Target, a carboxymuconolactone decarboxylase-like domain-containing protein from Comamonadaceae: MKKQSSAFQAGLAMRKQVLGADYVEKSLAEADEFNRPFQEILTEFAWGTVWTRPGLSLKTRSMLTLAMCVALNRPHEVKLHLRGAVRNGCTDEEIRELLLHAFIYCGGPAAVDGFNNVRALLPTIRAEESAKAGQAADSGTAGKGSKGPKADKPDKAAKNGKAGKGGKARKAAGTIAPPDQARAAGKRAPRSNAT

Starting binder, a nanobody (VHH): QVQLAESGGGLVQPGGSLRLSCSASGGTFSRYVMGWYRQAPGKQRELVASILGIIENVTNYADSVKGRFTISRDNVEKRVYLEMNNLKPEDTAVYYCNAYQAGRDYWGQGTQVTVSS

Predicted complex (target, then binder):
Amino acid sequence: MKKQSSAFQAGLAMRKQVLGADYVEKSLAEADEFNRPFQEILTEFAWGTVWTRPGLSLKTRSMLTLAMCVALNRPHEVKLHLRGAVRNGCTDEEIRELLLHAFIYCGGPAAVDGFNNVRALLPTIRAEESAKAGQAADSGTAGKGSKGPKADKPDKAAKNGKAGKGGKARKAAGTIAPPDQARAAGKRAPRSNAT
Amino acid sequence: QVQLAESGGGLVQPGGSLRLSCSASGGTFSRYVMGWYRQAPGKQRELVASILGIIENVTNYADSVKGRFTISRDNVEKRVYLEMNNLKPEDTAVYYCNAYQAGRDYWGQGTQVTVSS
Repeated sequence: MKKQSSAFQAGLAMRKQVLGADYVEKSLAEADEFNRPFQEILTEFAWGTVWTRPGLSLKTRSMLTLAMCVALNRPHEVKLHLRGAVRNGCTDEEIRELLLHAFIYCGGPAAVDGFNNVRALLPTIRAEESAKAGQAADSGTAGKGSKGPKADKPDKAAKNGKAGKGGKARKAAGTIAPPDQARAAGKRAPRSNAT
Repeated sequence: QVQLAESGGGLVQPGGSLRLSCSASGGTFSRYVMGWYRQAPGKQRELVASILGIIENVTNYADSVKGRFTISRDNVEKRVYLEMNNLKPEDTAVYYCNAYQAGRDYWGQGTQVTVSS
């Protein structure tokens, strides 16, 4: 069994950190002979080897993952990784910007589905987050909390904003400035828009 | 680039308690998955407990030690601890501190724990 390898144990810890222990424990408990090797490889390789790399923050990795799930039209994964993004400190504004950016490259229907899935779930996640913070304060739980990045709360200076400026979404068309592809013939076009 | 040093091992009677400590230097401690492994003579090294504490502490334990051992970490002092209670002769082993990131392991030198009357 791979349970004893350090890579698997690190993957299990990371997966629980990002997606929540209850979800991960249920997924592993439901594994059977058919999919157990996949669950073990997923935990060890994706979570233990890639997600533990220091080159991107967990927040950045969650944002990339969420954007790819929107692009691939994977609504179950969008909902799962939205929770991961919130746990990793993404603000509502950052998630909105992610969806707007994905709209430009993935098209309107994917963006509509992404916004709908996020709008349906995000208020529930935030309510759960607020309730958990209230309970931790009440219990006086001491710190295991050497937390790394706690996202700073966004500053909310403006009270209700102004109405009457519905926007002007008048010209979105000119904002698609395609990034210049690699022109040098000796470079592999590392960024292909193909899926 | 990560250096680990264990302490706290020793001889203890069955039912007794010990606390192992592991200090770490180098690297960004909070990003490592830290763990304790043990190896008895003639056996393979096995997980005892692991801990990751980026957002909140996430711990895992081998079934044989659940309820008796507790892993914890102090990111300020860069230490990992293993509180071992109700020790049994089968817990006798060399205990190793481990730090893991992205396919790379760092190990301490090990500390001997002997549970014998």

The site is mostly helical. It takes in the target's stretch from S6 to E25, a second patch from G48 to R61 that includes a loop, and R87. Residues are numbered sequentially along each chain, not by an antibody scheme. All structures and binding effects here are computed, and none is measured. Each step changes the best design so far, called the incumbent, and is judged against it.

## Step 1: L52I+V58L+N98P

Where does the L52I+V58L+N98P variant land relative to the incumbent?

Prediction: far below it. In the starting binder, CDR2 residues L52 and V58 cover the target's A13, M14, K16 and Q17 between them, while N98 in CDR3 only grazes target S6. The variant cannot be placed reliably. Proline may distort the backbone, or the reshaped side chains may fit poorly, but the three changes cannot be separated.

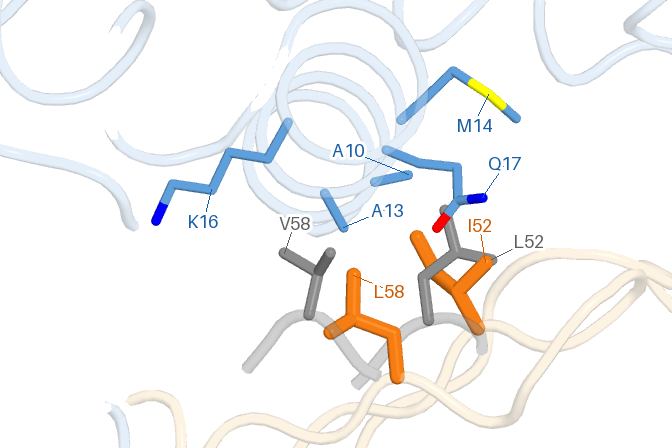
L52I and V58L near target A13, M14, K16 and Q17, with old side chains gray, new ones orange and target residues blue. Only one of the repeated predictions is pictured each time, with dashes for its possible hydrogen bonds; the text counts only contacts that most of the models share.

## Step 2: I55E

True or false: I55E would cost the binder some of its binding.

Prediction: true, binding is lost. I55 in CDR2 rests against the target's Q17 and N88, and with glutamate there is no dependable pose. A charge may be a poor substitute for nonpolar packing here, even with target R87 nearby.

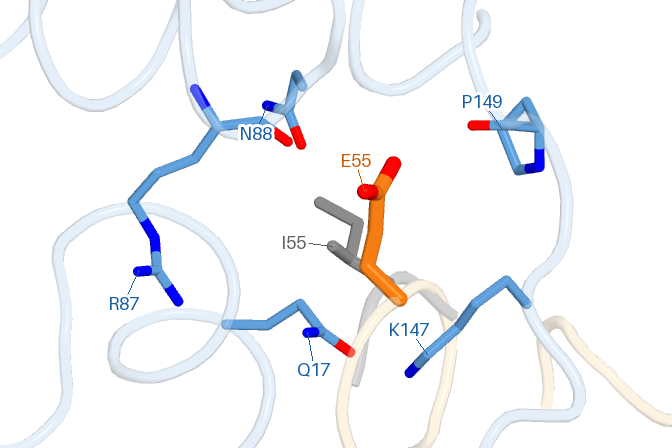
I55E laid onto the earlier pose, near target Q17, R87 and N88.

## Step 3: I54L+Y100L

Is binding impaired by I54L+Y100L?

Prediction: yes, severely. I54 in CDR2 packs against target L58 and hydrogen-bonds through its backbone to target Q17. Y100 in CDR3 touches the target's S6, A7, A10 and G48, and hydrogen-bonds to the G48 backbone. The variant's placement is uncertain. Leucine has neither tyrosine's ring nor its hydroxyl, which makes Y100L a suspect, though it is not tested alone.

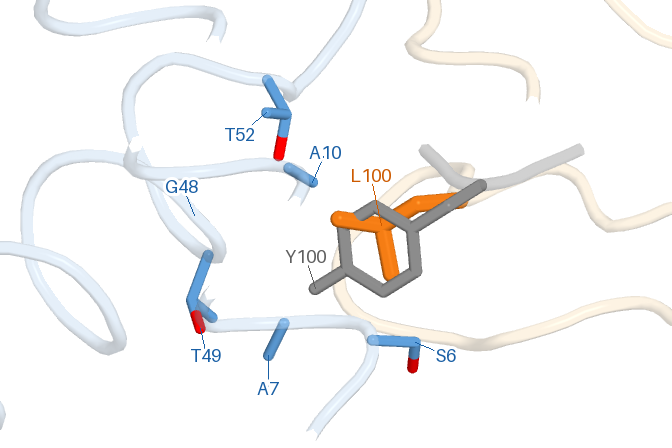
Y100L among target S6, A7, A10 and G48.

## Step 4: E56D+Q101G

Is E56D+Q101G a gain or a loss for binding?

Prediction: seemingly a loss. In CDR2, the shorter D56 keeps the backbone hydrogen bond to target Q17 but lacks E56's salt bridge to target R87. In CDR3, Q101 lies against target P54, whereas glycine only brushes target T52. Binder R31 picks up P54, apparently without making up the difference. Either shortened side chain could be responsible.

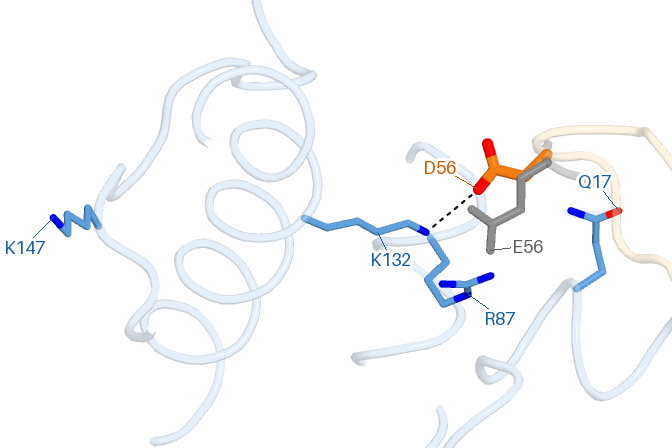
E56D near target Q17 and R87.

## Step 5: S50A+I54T

What is the binding outcome of S50A+I54T?

Prediction: an improvement, and the pair is carried forward. S50 in CDR2 hardly reaches target Q9, and alanine makes no lasting contact. T54 trades packing on target L58 for packing and a hydrogen bond with target Q17, whose amide suits a small polar partner. Binder N60 gains a bond to the target's Q9 backbone, while binder E56 loses its backbone bond to Q17. Neither change can take the credit alone.

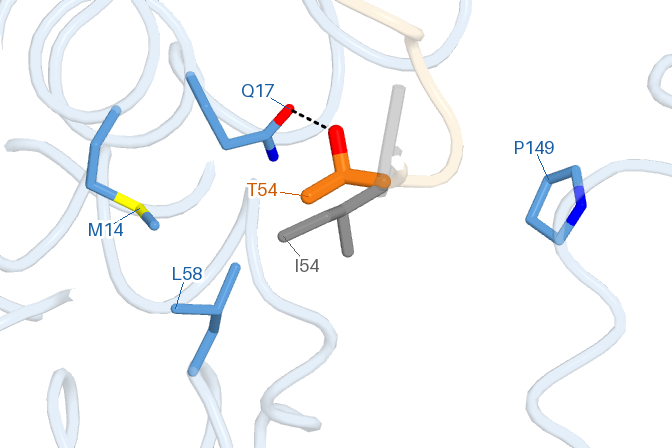
I54T near target M14, Q17 and L58.

## Step 6: V33I+A102P

Does V33I+A102P leave binding intact?

Prediction: no, it impairs binding. I33 in CDR1 keeps valine's contact with target A10 and adds target T52. P102 in CDR3 packs against the target's T49, T52 and R53, but A102's backbone hydrogen bond to T52 is gone, and proline has no backbone NH to donate. Binder T54 and N60 also lose their new bonds. The extra packing seems not to repay these losses.

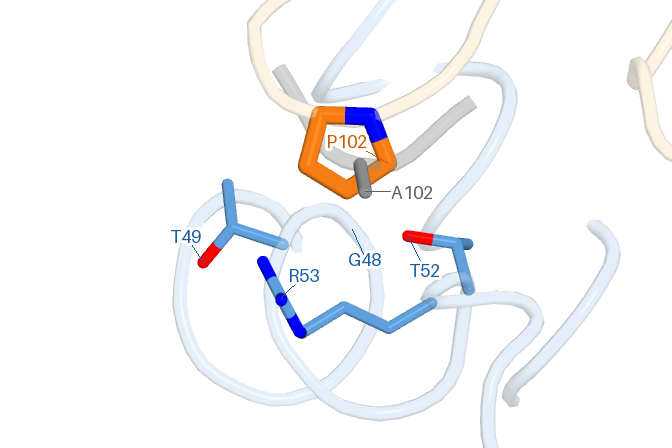
A102P beside target T49, T52 and R53.

## Step 7: D105L

Where does D105L land relative to the incumbent?

Prediction: far below it. D105 in CDR3 hydrogen-bonds to target S6, and leucine can only lean against that serine. Binder Y37 and N98 form bonds to S6 instead, without rescuing the design. Since this change comes alone, it suggests that the position needs polar character, although the contacts do not fully explain so large a drop.

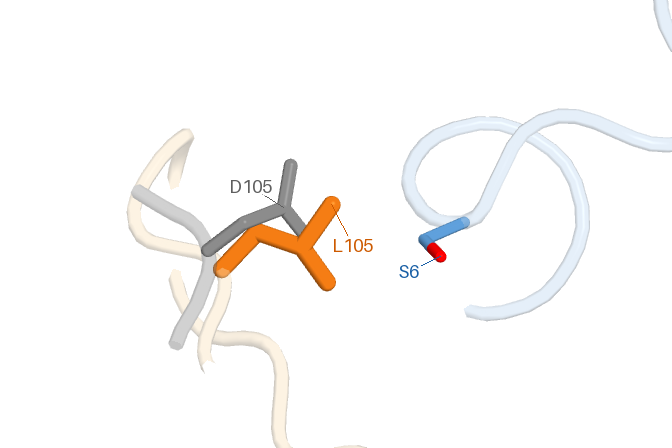
D105L beside target S6.

## Step 8: V58A+Y100L

True or false: V58A+Y100L would weaken binding.

Prediction: true, and by a wide margin. Binder V58 now covers the target's A13, K16 and Q17, and alanine offers less surface. Y100L again removes the ring and hydroxyl next to target G48. No trustworthy pose emerges. Two large losses share Y100L, which deepens the suspicion without isolating it.

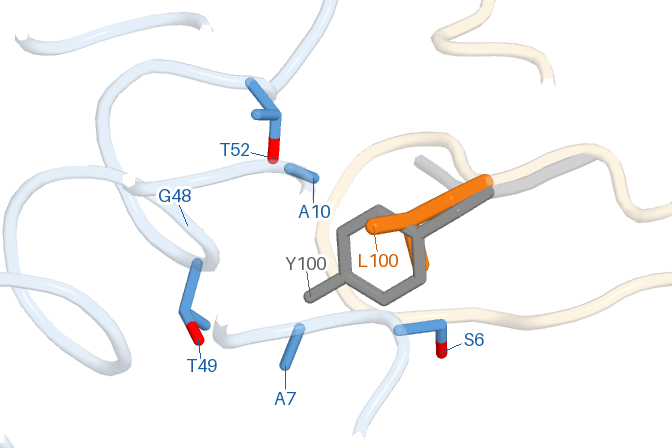
Y100L laid onto the earlier pose, near target S6, A7, A10 and G48.

## Step 9: T54N

Is binding impaired by T54N?

Prediction: no, it is preserved, and the incumbent stays. Like threonine, asparagine packs against target Q17 and hydrogen-bonds to it. Binder N60 adds a contact with target A13, to no evident benefit. The two small polar side chains appear interchangeable here.

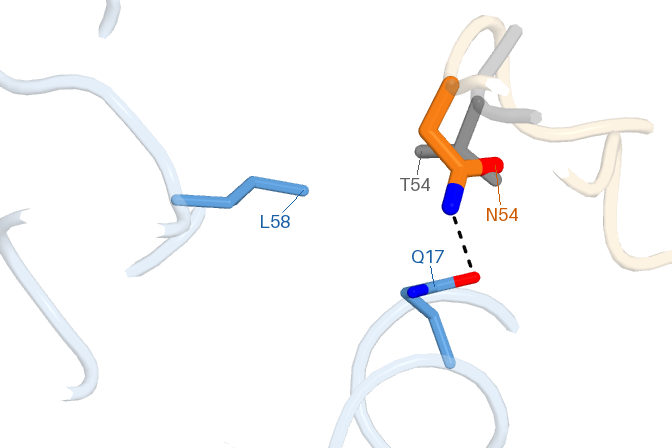
T54N near target Q17 and L58.

## Step 10: R31G+A102E

Would you call R31G+A102E a gain or a loss for binding?

Prediction: seemingly a loss. Glycine in CDR1 gives up R31's hydrogen bond to the backbone of target R53. E102 forms a salt bridge with R53 and packs against it and target P54, but A102's backbone bond to target T52 disappears. An exposed salt bridge competes with water, so it may be worth less than the bonds surrendered.

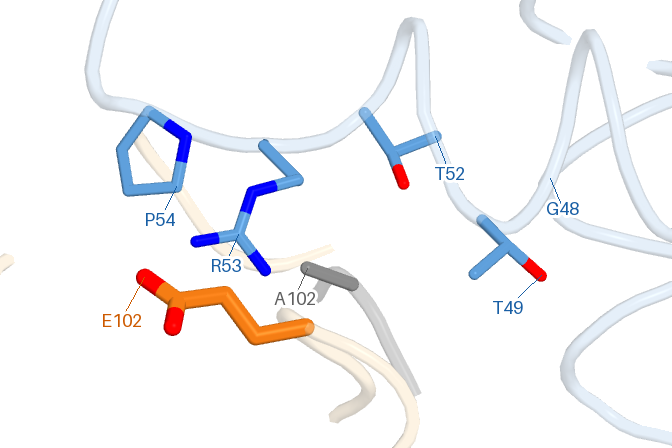
A102E near target T52, R53 and P54.

## Step 11: L52I

What is the binding outcome of L52I?

Prediction: a reduction. Isoleucine touches the same target residues as leucine, namely A13, M14 and Q17, and binder N60 gains A13. The contacts therefore do not explain the result. The two side chains are isomers, so the difference may lie in finer details of fit.

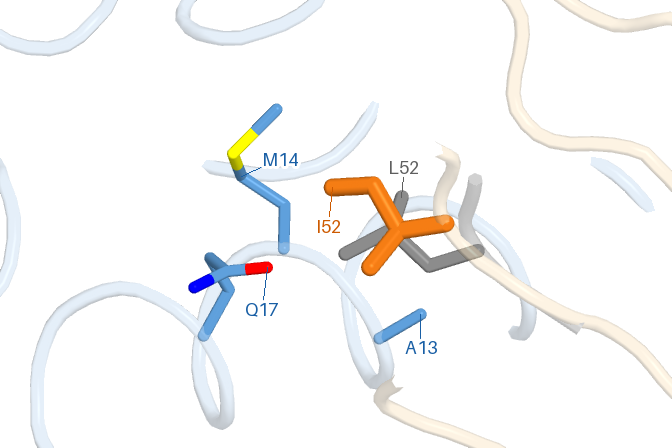
L52I against target A13, M14 and Q17.

## Step 12: R31L

Does R31L leave binding intact?

Prediction: yes, essentially untouched, and the incumbent stays. Leucine exchanges arginine's hydrogen bond to the target's R53 backbone for packing on target P54, a natural nonpolar partner. The arginine thus looks replaceable. That points toward A102E in step 10, though glycine at position 31 could have had its own cost.

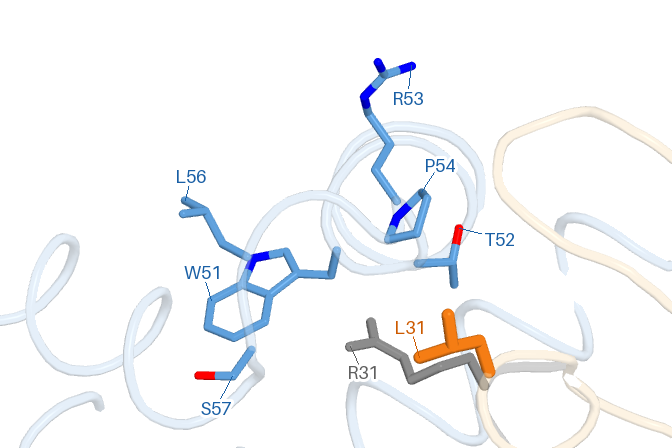
R31L near target R53, P54 and L56.

## Step 13: G53S

Where does G53S land relative to the incumbent?

Prediction: above it, so S53 is carried forward. Neither glycine nor serine at this CDR2 position makes a steady contact with the target, leaving the gain unexplained by contacts. Serine allows fewer backbone shapes than glycine and may help hold the loop in a useful one.

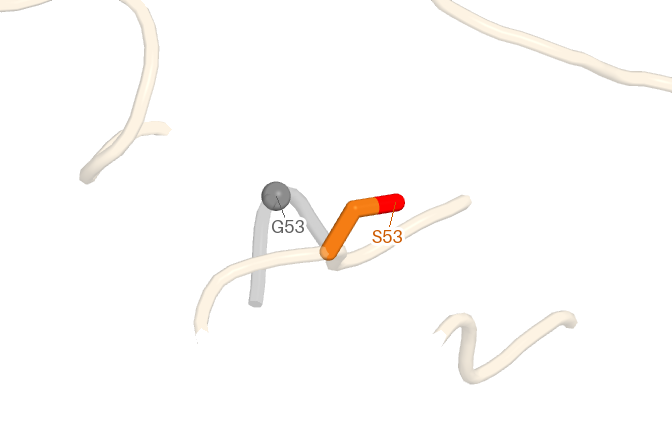
G53S, with no target residue close enough to be drawn.

## Step 14: L52Y+T54L+E56H

True or false: L52Y+T54L+E56H would cost some binding.

Prediction: true, binding is lost. Y52 keeps the target's M14 and Q17 but loses A13. T54, which now packs against target L58, becomes a leucine that also reaches target D152. H56 touches the target's Q17, R87 and P149 and makes hydrogen bonds with the first two, but forfeits the R87 salt bridge. Binder I55 gains contacts too. A busier interface need not be a better one, and the lost charge pair or the bulky tyrosine may outweigh the additions.

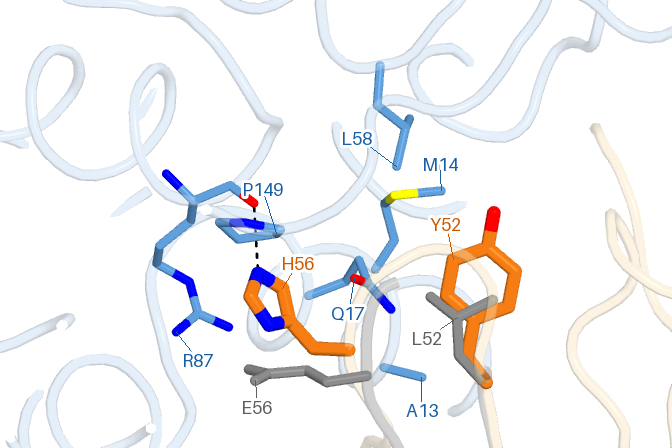
E56H and L52Y near target A13, M14, Q17 and R87, with the old binder laid onto the new pose.

## Step 15: L52V+T54N+T59Q

Is binding impaired by L52V+T54N+T59Q?

Prediction: not at all; it is enhanced, and all three changes are carried forward. V52 retains the target's A13, M14 and Q17 with a smaller side chain. N54 leaves target L58 and has no steady partner, while Q59 in CDR2, like threonine, only skims target K16.

The pose shifts. Binder S53 now hydrogen-bonds to target Q17, binder I55 moves from target N88 to R87, and binder N57 bonds backbone to backbone with target A21. Binder Y37 and L47 lose contacts with target S6 and Q4, respectively. The gain may come from this reseating, but no single change can be credited.

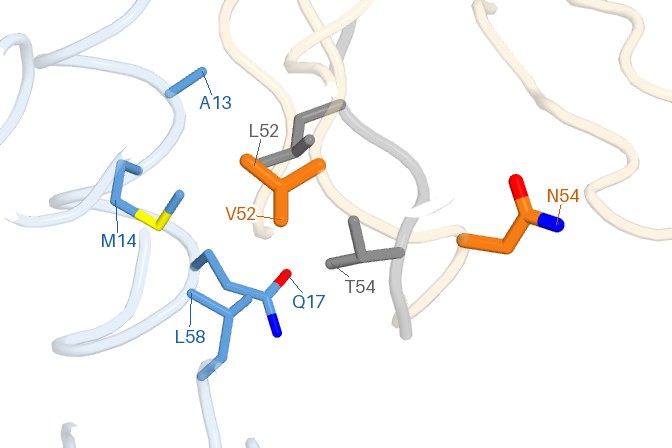
L52V and T54N near target A13, M14, Q17 and L58.

## Step 16: V58I+Q101A

Is V58I+Q101A a gain or a loss for binding?

Prediction: seemingly a loss. Binder I58 keeps target Q17 but loses K16, and A101 gives up target P54 for a faint touch on T52. The pose moves again, breaking binder N57's bond to target A21 and binder R31's bonds to the target's R53 and L56 backbones. Either the added bulk or the lost P54 contact could unsettle it.

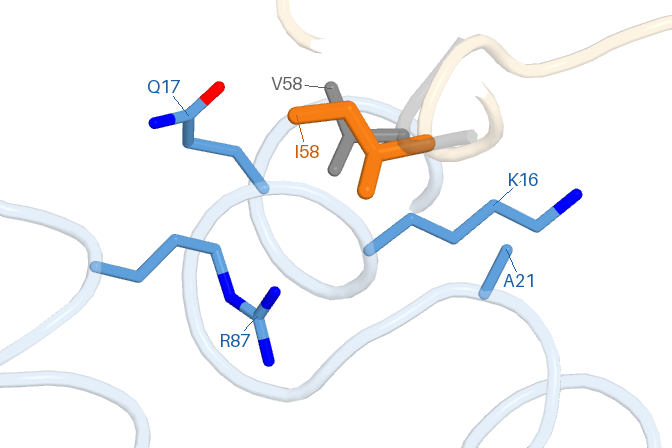
V58I near target K16, Q17 and A21, with the old binder laid onto the new pose.

## Step 17: Y100I

What is the binding outcome of Y100I?

Prediction: a large reduction. Isoleucine still packs against the target's S6, A7 and A10, but loses tyrosine's contacts with G48 and T52 and its hydrogen bond to the G48 backbone. Binder N57's bond to target A21 also goes. This isolated change agrees with both Y100L variants and suggests that tyrosine's reach and hydroxyl join the two target patches.

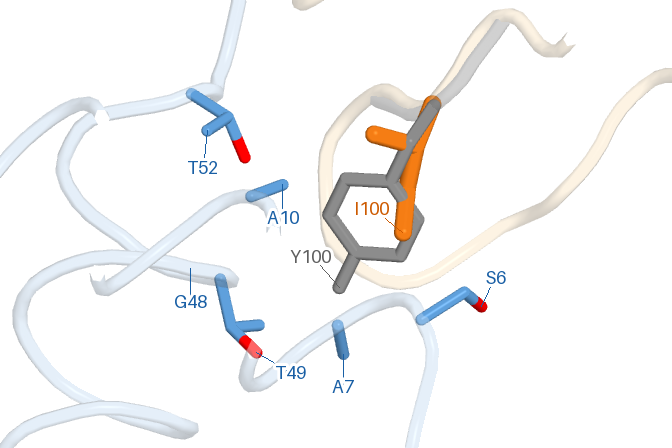
Y100I among target S6, A7, A10, G48 and T52.

## What this target wants

The overall best design comes from step 15 and carries S50A+L52V+G53S+I54N+T59Q. It is predicted to bind far better than the starting nanobody, with a confidently modelled interface.

Its sequence: QVQLAESGGGLVQPGGSLRLSCSASGGTFSRYVMGWYRQAPGKQRELVAAIVSNIENVQNYADSVKGRFTISRDNVEKRVYLEMNNLKPEDTAVYYCNAYQAGRDYWGQGTQVTVSS

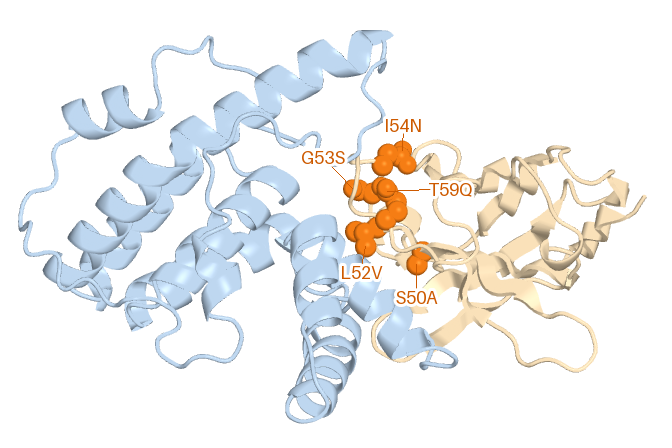
The whole final complex, with the target pale blue, the binder pale orange and side chains that differ from the start as orange spheres.

The predictions most strongly favor keeping two CDR3 residues: Y100, spanning the target's S6 to A10 stretch and G48, and D105, bonding to target S6. Every aliphatic replacement tried at either comes with a large predicted loss. With less certainty, since they change only in combination, the predictions favor binder Q101 against target P54 and binder A102 with its backbone bond to target T52.

Along the target's A13 to Q17 stretch, they favor compact nonpolar side chains: valine or leucine at binder position 52, though not isoleucine, and valine at 58. Elsewhere in CDR2 they favor serine at 53, a small polar residue at 54, and isoleucine over glutamate at 55. Binder position 31 accepts arginine or leucine. The framework contributes in the final model too, with N60 bonding to target Q9 and K16 and K66 pairing with target E25, though neither is varied.

Finally, the predictions argue against giving up existing hydrogen bonds and charge pairs merely to touch more of the target. Three of the five retained substitutions make little or no direct contact, so the shape and seating of CDR2 may matter as much as the surface it covers.